# Designing a minibinder against a Bacteroidota AIG2-like protein

The binder covers a patch of neighboring helices and loops on a gamma-glutamylcyclotransferase AIG2-like domain-containing protein from Bacteroidota. One part of this surface is rich in small polar side chains, while another mixes aromatic rings with acidic residues.

Target sequence: MKDLQSMPALIIYGSLAPGESNHSVMDSIKGEWQKAIIKGKLEEGGWGSSLGYHGFILMPKDQAETINCYVLFSDDLTANWDYLDEFEGDGYTRIQTEYELENGEKGTGFIYALKQ

Starting binder sequence: SSERERLPRELFALMREMKNPEVKELLRTTVKMAIARGDIPALRRLLAKTRTYMARVRNAGSGSGGADAEFLEILRRELARLQQ

A model of the two together, with the target as the first chain:
Amino acid sequence: MKDLQSMPALIIYGSLAPGESNHSVMDSIKGEWQKAIIKGKLEEGGWGSSLGYHGFILMPKDQAETINCYVLFSDDLTANWDYLDEFEGDGYTRIQTEYELENGEKGTGFIYALKQ
Amino acid sequence: SSERERLPRELFALMREMKNPEVKELLRTTVKMAIARGDIPALRRLLAKTRTYMARVRNAGSGSGGADAEFLEILRRELARLQQ
């Protein structure tokens, strides 16, 4: 097994995750999917329906909630950032935050956060 | 790669070249809905119409307003169909 901490990492908490509606966007991006948690807040981003998108927002530690997510570890991510950025659109910005895997290992990965 | 991924990749590549943000955002929304529904024929139609639009915009130069309006109408109809 490759050392996952040496690979680019994308934190996925929404429709791109395994089993979610847009997961097929990830079909050609090979890598290792691991369950994880992050700290922050999910906020609805409204797009014309009463149920909008939920998006990640960084929060101070004393206000942050635990959010279940996945981390995709993949050497393919570097060649695919433009594709993923265009899928998410201008309402999101790609930032870094800390994740914790189920085995307790911590790392830093990219995440699409709501623009404020 | 399958059409399920290839068609969105081609559409997103065209989106990166778009200048009109309203057209770009409505197309993105429509494509995301088509992906979520697994509607391959909708993705094929969207790609064909997007290519036609881009050719019109390239030929019109700075006077692309008519092309924008017509394409927005096409996208609105497609999105409505996808939303049922």
């Amino acid at each position: 097994m490759k050392d996952l901490q040496s690979m680019p990492a994308l934190i996925i908490y929404g429709s791109l995750a395994p089993g979610e509606s847009n997961h097929s966007v990830m079909d050609s991006i090979k890598g290792e999917w691991q369950k994880a948690i992050i700290k922050g807040k999910l906020e609805e981003g409204g797009w014309g329906s009463s149920l909008g998108y939920h998006g990640f927002i960084l929060m101070p530690k004393d206000q942050a909630e635990t959010i279940n997510c996945y981390v995709l570890f993949s050497d393919d991510l570097t060649a695919n950032w433009d594709y993923l950025d265009e899928f998410e659109g201008d309402g999101y910005t790609r930032i870094q935050t800390e994740y914790e895997l189920e085995n307790g290992e911590k790392g830093t990965g990219f995440i699409y956060a709501l623009k404020q | 790669s399958s059409e399920r991924e290839r068609l969105p990749r081609e559409l997103f590549a065209l989106m990166r070249e778009m200048k009109n943000p309203e057209v770009k955002e409505l197309l993105r929304t429509t494509v995301k809905m088509a992906i979520a529904r697994g509607d391959i024929p909708a993705l094929r139609r969207l790609l064909a119409k997007t290519r036609t639009y881009m050719a019109r915009v390239r030929n019109a130069g700075s006077g692309s307003g008519g092309a924008d309006a017509e394409f927005l109408e096409i996208l609105r109809r497609e999105l409505a169909r996808l939303q049922q």

The starting design is a helical minibinder of 84 residues. Its first helix runs past target Asp27 and Ser28 and across target Tyr83, Glu86 and Phe87. Its second helix reaches from target Glu86 and Gly89 to target Asn22 and Val25.

All structures here are predictions, and the effect of each replacement is computed from them rather than measured. Each variant is built on, and compared with, the best design so far, called the working design.

## Variant 1: Phe12→Leu/Lys32→Arg/Ala36→Val

Binder Phe12, in the first helix, rests against target Tyr83, Glu86 and Phe87. In the second helix, Lys32 lies on target Phe87 and hydrogen-bonds to the backbone of Phe87 and Glu88, while the backbone of Ala36 bonds to target Asn22.

Computed binding goes down, so the starting design stays. Leu12 keeps the same neighbors, and Arg32 keeps its bonds while also reaching target Trp47. Val36, however, only grazes target Ser21 and Asn22, and binder Glu5 loses its bonds to target Ser28. A branched valine may sit poorly against this loop, or leucine may cover the aromatic patch less well than a ring.

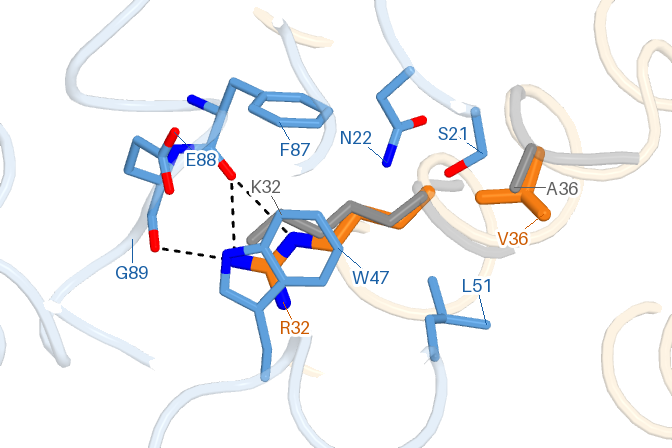
Lys32→Arg and Ala36→Val near target Ser21, Asn22, Trp47 and Phe87, with old side chains in gray, new ones in orange and target residues in blue. The close-ups each come from a single predicted structure, whose polar contacts are dashed; only those that persist from model to model count as bonds in the text.

## Variant 2: Glu5→Asp/Arg28→Lys

Both replacements preserve charge. Binder Glu5, early in the first helix, lies against target Ser28 and bonds to its side chain and backbone. Arg28, in the second helix, holds target Glu86 by a salt bridge and a backbone hydrogen bond, and touches target Gly89.

This variant scores below the working design and is dropped. Asp5 retains only the bond to the Ser28 side chain. Lys28 keeps both links to Glu86 but leaves Gly89, so arginine's broad, flat tip may offer something beyond its charge.

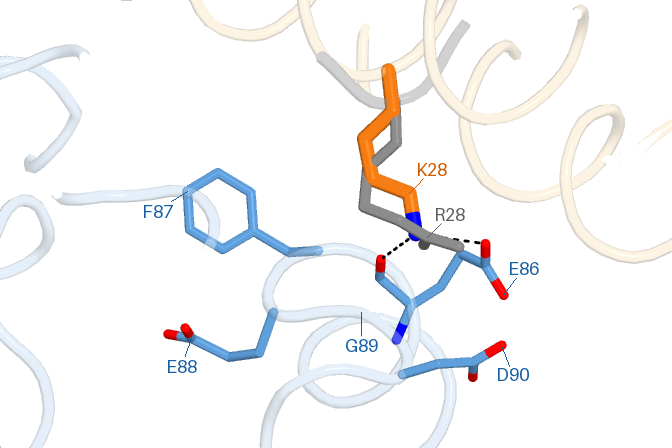
Arg28→Lys beside target Glu86, Phe87 and Gly89.

## Variant 3: Lys24→Arg/Met33→Leu

Both positions are in the binder's second helix. Lys24 forms a salt bridge with target Glu86, and Met33 has no lasting contact with the target.

Predicted affinity increases, and this becomes the working design. Arg24 preserves the salt bridge, while Leu33 settles against target Leu51. The new hydrophobic contact is a plausible cause, although arginine may also pair better with the carboxylate.

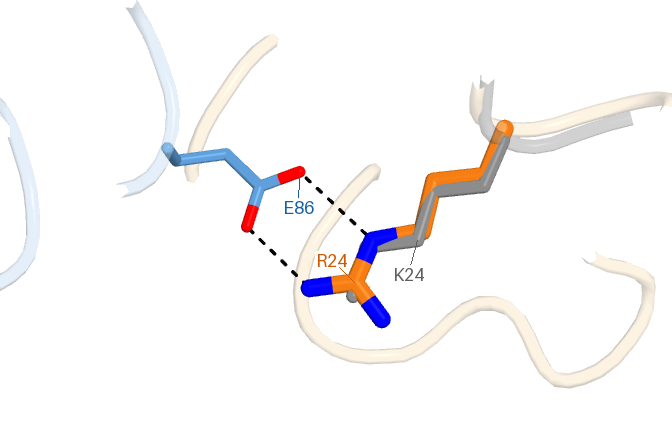
Lys24→Arg with target Glu86.

## Variant 4: Glu5→Asp/Arg77→Pro

Binder Glu5 now touches target Asp27 as well as bonding to target Ser28. Arg77 is in the fourth helix, clear of the target.

The pair is expected to enhance affinity, and both are carried forward. Asp5 again keeps just its bond to the Ser28 side chain, and Pro77 makes no contact. Nearby, the backbone bond to target Asn22 passes from binder Ala36 to Lys32, and Ala36 rests on target Ser21. These contacts do not clearly explain the gain. Since aspartate is tolerated here, Arg28→Lys becomes the likelier liability in variant 2.

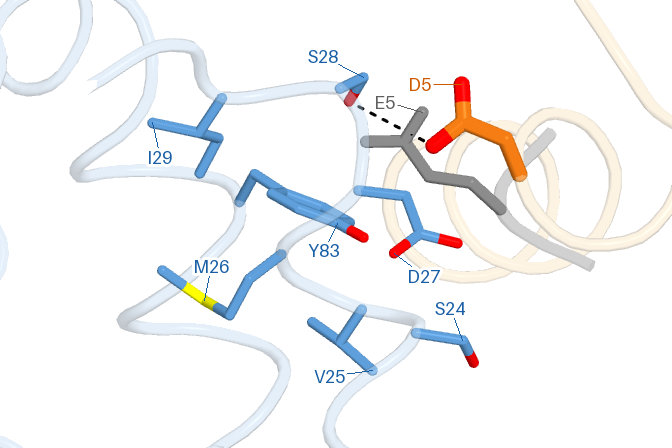
Glu5→Asp near target Asp27 and Ser28.

## Variant 5: Arg4→Glu/Met15→Ile

In the binder's first helix, Arg4 now leans on target Ser24, and Met15 lies against target Glu86.

Predicted affinity decreases, leaving the working design as it is. Glu4 makes no stable contact. Ile15 still touches Glu86, and binder Arg24 gains a salt bridge to target Asp90. The lost contact at position 4 could matter, or rigid, branched isoleucine may fit beside Glu86 less well than flexible methionine.

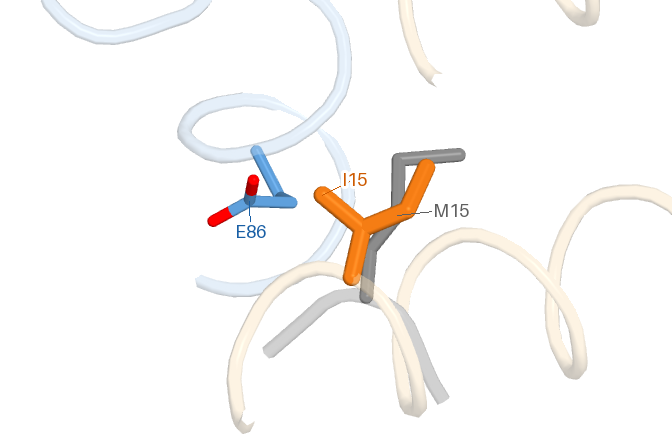
Met15→Ile next to target Glu86.

## Variant 6: Arg4→His/Met15→Arg

The same binder positions change again: Arg4 against target Ser24, and Met15 against target Glu86.

Computed binding falls, and neither replacement is kept. His4 only brushes Ser24. Arg15 forms a salt bridge with Glu86, but binder Arg24 loses its own, Arg28 shifts its backbone bond from target Glu86 to Phe87, and Arg16 leaves target Asp82. Another positive charge probably competes for an acid that already has partners.

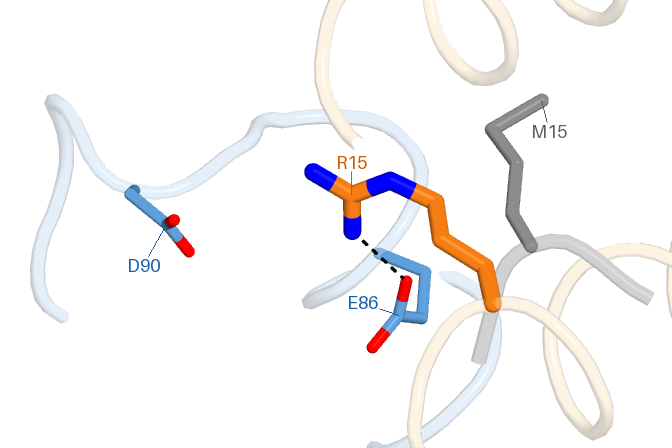
Met15→Arg with target Glu86 and Asp90.

## Variant 7: Arg4→Glu/Pro8→Val/Asn20→Ser

Binder Arg4 rests on target Ser24. Neither Pro8, in the first helix, nor Asn20, in the loop after it, has a persistent target contact.

This variant scores above the working design and replaces it. Glu4 hydrogen-bonds to Ser24, Val8 lies against target Tyr83, and Ser20 stays off the target. Valine adds nonpolar contact with the ring and restores a backbone NH, which may steady the helix. Glu4 also appeared in variant 5, so either Ile15 caused that loss or glutamate depends on its new companions.

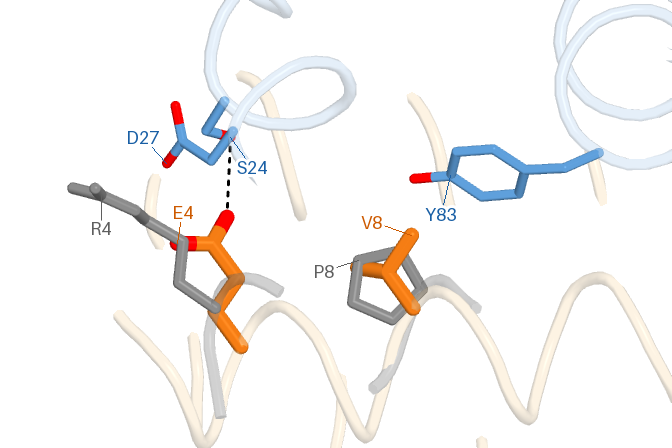
Arg4→Glu and Pro8→Val near target Ser24, Asp27 and Tyr83.

## Variant 8: Asp5→Thr/Gly65→Glu/Leu79→Tyr

Binder Asp5 hydrogen-bonds to target Ser28. Gly65 and Leu79, both in the fourth helix, have no regular partner on the target.

Computed binding goes up, and all three join the working design. Thr5 only skims target Asp27 and Ser28, Tyr79 lightly touches target Trp47 and Ser49, and Glu65 makes no contact. Binder Leu33 regains its contact with target Leu51, which had lapsed. Removing a negative charge near Asp27 may help, as may replacing a helical glycine. A hydrogen bond from position 5 appears dispensable.

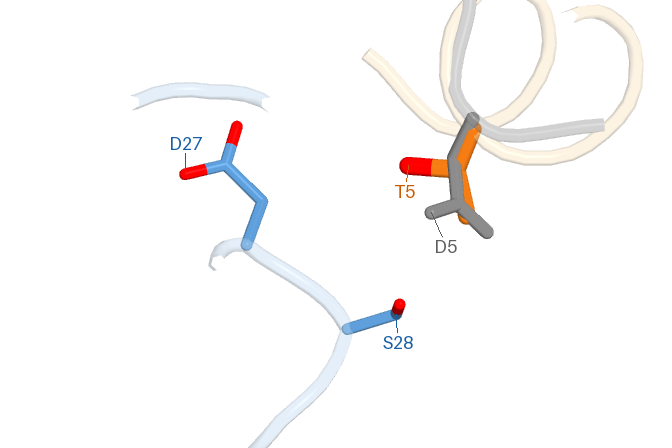
Asp5→Thr beside target Asp27 and Ser28.

## Variant 9: Ala48→Glu/Lys49→Leu/Asn59→Ala

These residues belong to the binder's third helix, and none is in steady contact with the target.

Predicted affinity is essentially unchanged, so the working design stands. The new side chains also stay off the target, which probably explains why even changes of charge make little difference.

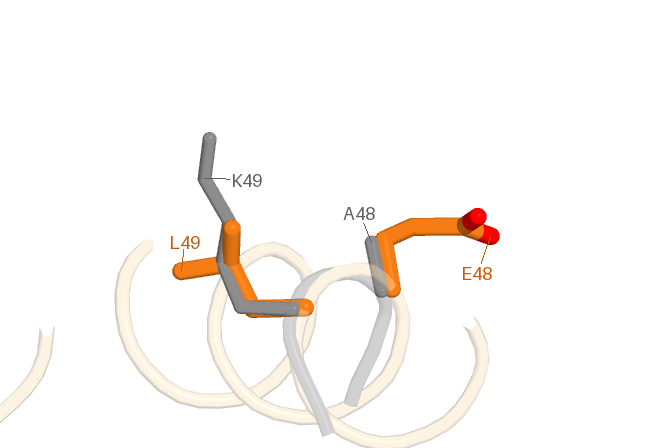
Ala48→Glu and Lys49→Leu, with no target residue close enough to be drawn.

## Variant 10: Arg28→Asn/Thr29→Asp

Binder Arg28 grips the side chain and backbone of target Glu86 and touches target Gly89. Its neighbor Thr29 has no consistent contact.

Computed binding drops sharply, and the variant is discarded. Asn28 bonds to the backbone of target Glu86 and Phe87, but the salt bridge and the Gly89 contact are gone. Asp29 lies against target Trp47. Removing a positive charge while adding a negative one probably suits this acidic region poorly.

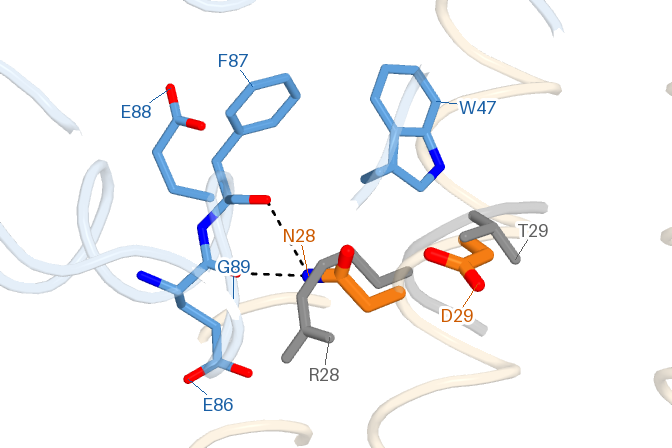
Arg28→Asn and Thr29→Asp near target Trp47, Glu86 and Gly89.

## Variant 11: Met15→Tyr/Leu33→Val/Ala36→Leu

Each binder residue here makes a packing contact: Met15 with target Glu86, Leu33 with target Leu51, and Ala36 with target Ser21.

The combination is expected to reduce affinity greatly and is not kept. The binder can no longer be placed reliably, so new contacts cannot be read. Tyrosine and leucine might crowd their sites, and valine might fall short of Leu51, but these remain guesses.

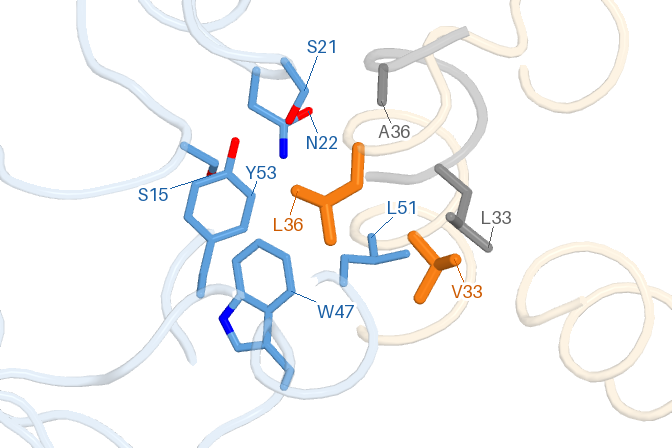
Ala36→Leu and Leu33→Val near target Ser21, Asn22, Trp47 and Leu51.

## Variant 12: Arg16→Glu/Ala36→Val

Binder Arg16, in the first helix, lies across target Asp82 and Glu86. Ala36 sits against target Ser21.

The variant scores far below the working design, which is retained. Glu16 still touches Glu86 but brings a like charge close to Asp82, making repulsion a likely cause. Val36 stays on Ser21, yet binder Lys32 loses its bond to target Asn22, Ile35 leaves target Val25, and Val8 leaves target Tyr83. As in variant 1, valine may be nudging the second helix away.

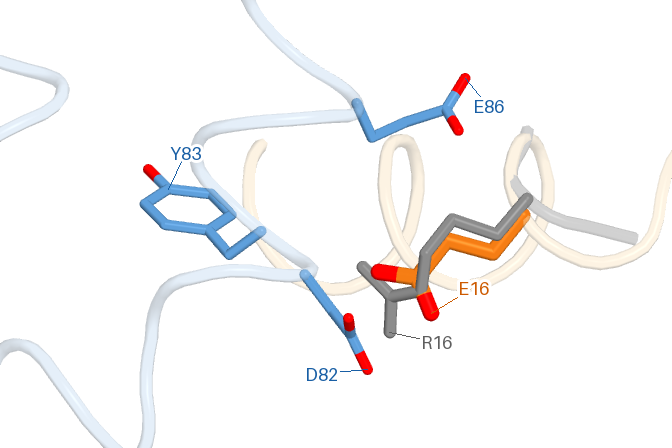
Arg16→Glu among target Asp82, Tyr83 and Glu86.

## Variant 13: Thr5→Tyr/Phe12→Ile/Arg28→Ile

Binder Thr5 is in slight contact with target Asp27 and Ser28. Phe12 covers target Tyr83, Glu86 and Phe87, and Arg28 engages target Glu86 and Gly89.

Predicted affinity decreases steeply, and the replacements are set aside. No dependable binding arrangement emerges. Losing both the aromatic ring and the salt bridge could account for this, though Tyr5 may contribute.

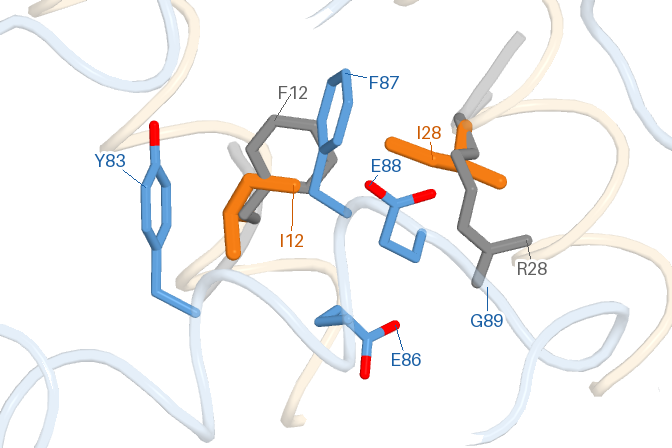
Phe12→Ile and Arg28→Ile near target Tyr83, Glu86, Phe87 and Gly89.

## Variant 14: Arg9→Pro/Leu33→Phe/Ala36→Thr

Binder Arg9, in the first helix, hydrogen-bonds to target Ser28 and Asn80 and lies along target Tyr83. Leu33 meets target Leu51, and Ala36 meets target Ser21.

Computed binding goes down by a large margin, so none is carried forward. Pro9 loses the hydrogen bonds and scarcely reaches Ser28 or Tyr83. Phe33 contacts target Trp47 instead of Leu51, and Thr36 bonds to target Asn22 as binder Lys32 lets go of it. Proline is a strong suspect, since it removes a well-connected side chain and can distort the helix.

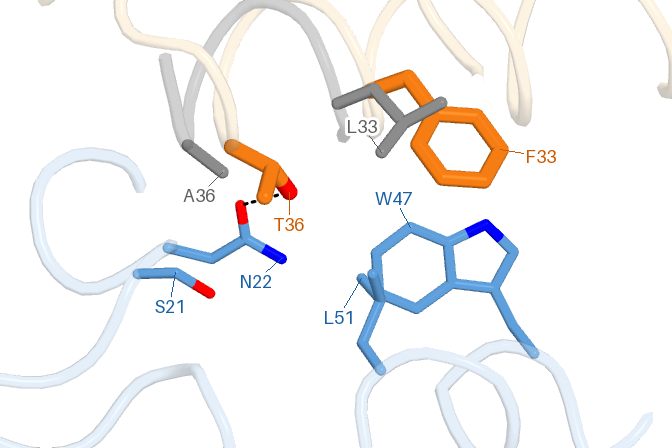
Ala36→Thr and Leu33→Phe near target Ser21, Asn22, Trp47 and Leu51.

## Variant 15: Met15→Tyr/Arg28→Tyr

Binder Met15 and Arg28 approach target Glu86 from different helices, the first by packing and the second by a salt bridge and a backbone bond.

This pair is expected to reduce affinity severely and is rejected. The prediction cannot settle on a position for the binder. Bulky rings may crowd Glu86, and neither supplies the lost charge.

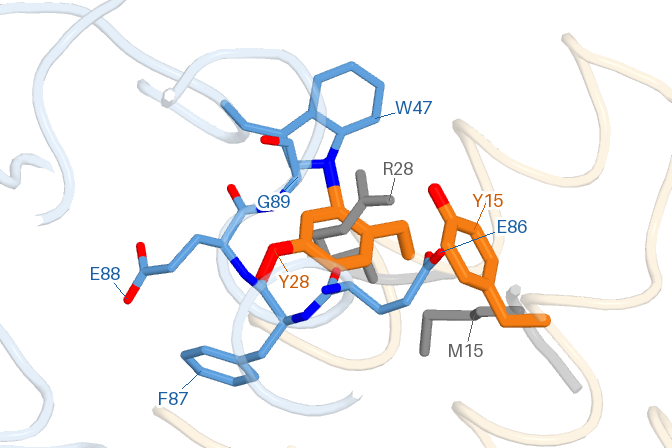
Arg28→Tyr and Met15→Tyr near target Trp47, Glu86 and Gly89.

## Variant 16: Met15→Leu/Ile35→Gln

Binder Met15 touches target Glu86, while Ile35, late in the second helix, nestles against target Asn22 and Val25.

Predicted affinity falls a long way, and the working design holds. Leu15 keeps the Glu86 contact. Gln35 still touches Val25 and bonds to target Asn22 and Ser24, but binder Glu4 loses its bond to Ser24 and Val8 leaves target Tyr83. The new hydrogen bonds may not repay the loss of hydrophobic packing, although branching at position 15 could also be responsible.

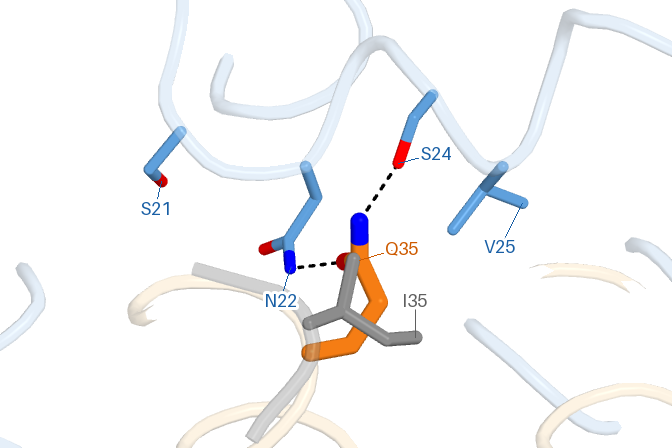
Ile35→Gln near target Asn22, Ser24 and Val25.

## The final design

The best design overall is variant 8, which also carries the replacements from variants 3, 4 and 7. Its predicted affinity is far above that of the starting design, and its interface is modelled with confidence.

Final binder sequence: SSEETRLVRELFALMREMKSPEVRELLRTTVKLAIARGDIPALRRLLAKTRTYMARVRNAGSGSEGADAEFLEILRPEYARLQQ

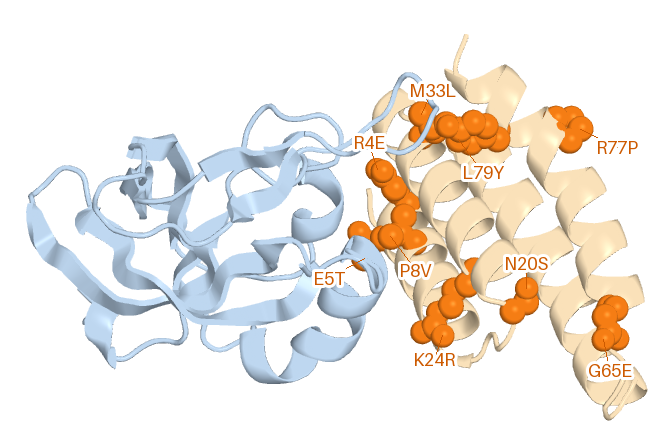
The final complex, with the target in pale blue, the binder in pale orange and side chains that differ from the start as orange spheres.

## What this target wants from a binder

The predictions favor positive charge around the target's acidic helix: binder Arg24 and Arg28 paired with target Glu86, and Arg16 over target Asp82. Every variant that replaces Arg28 loses computed affinity, even with lysine. Binder Arg9 links target Ser28 and Asn80, while Lys32 bonds to target Asn22 and the backbone of Phe87.

They also favor nonpolar side chains of fitting size: binder Phe12 on target Tyr83 and Phe87, Val8 on Tyr83, Leu33 on Leu51, and Ile35 on Val25. Flexible Met15 and small Ala36 are never improved upon. At the edge, binder Glu4 bonds to target Ser24, and position 5 accepts a neutral threonine.

The predictions argue against acids at binder positions 16 and 29, proline at 9, a polar residue at 35, anything larger than alanine at 36, and branched, aromatic or positive side chains at 15. Because replacements always come in groups, each preference is an inference, best supported where it recurs, as at positions 15, 28 and 36.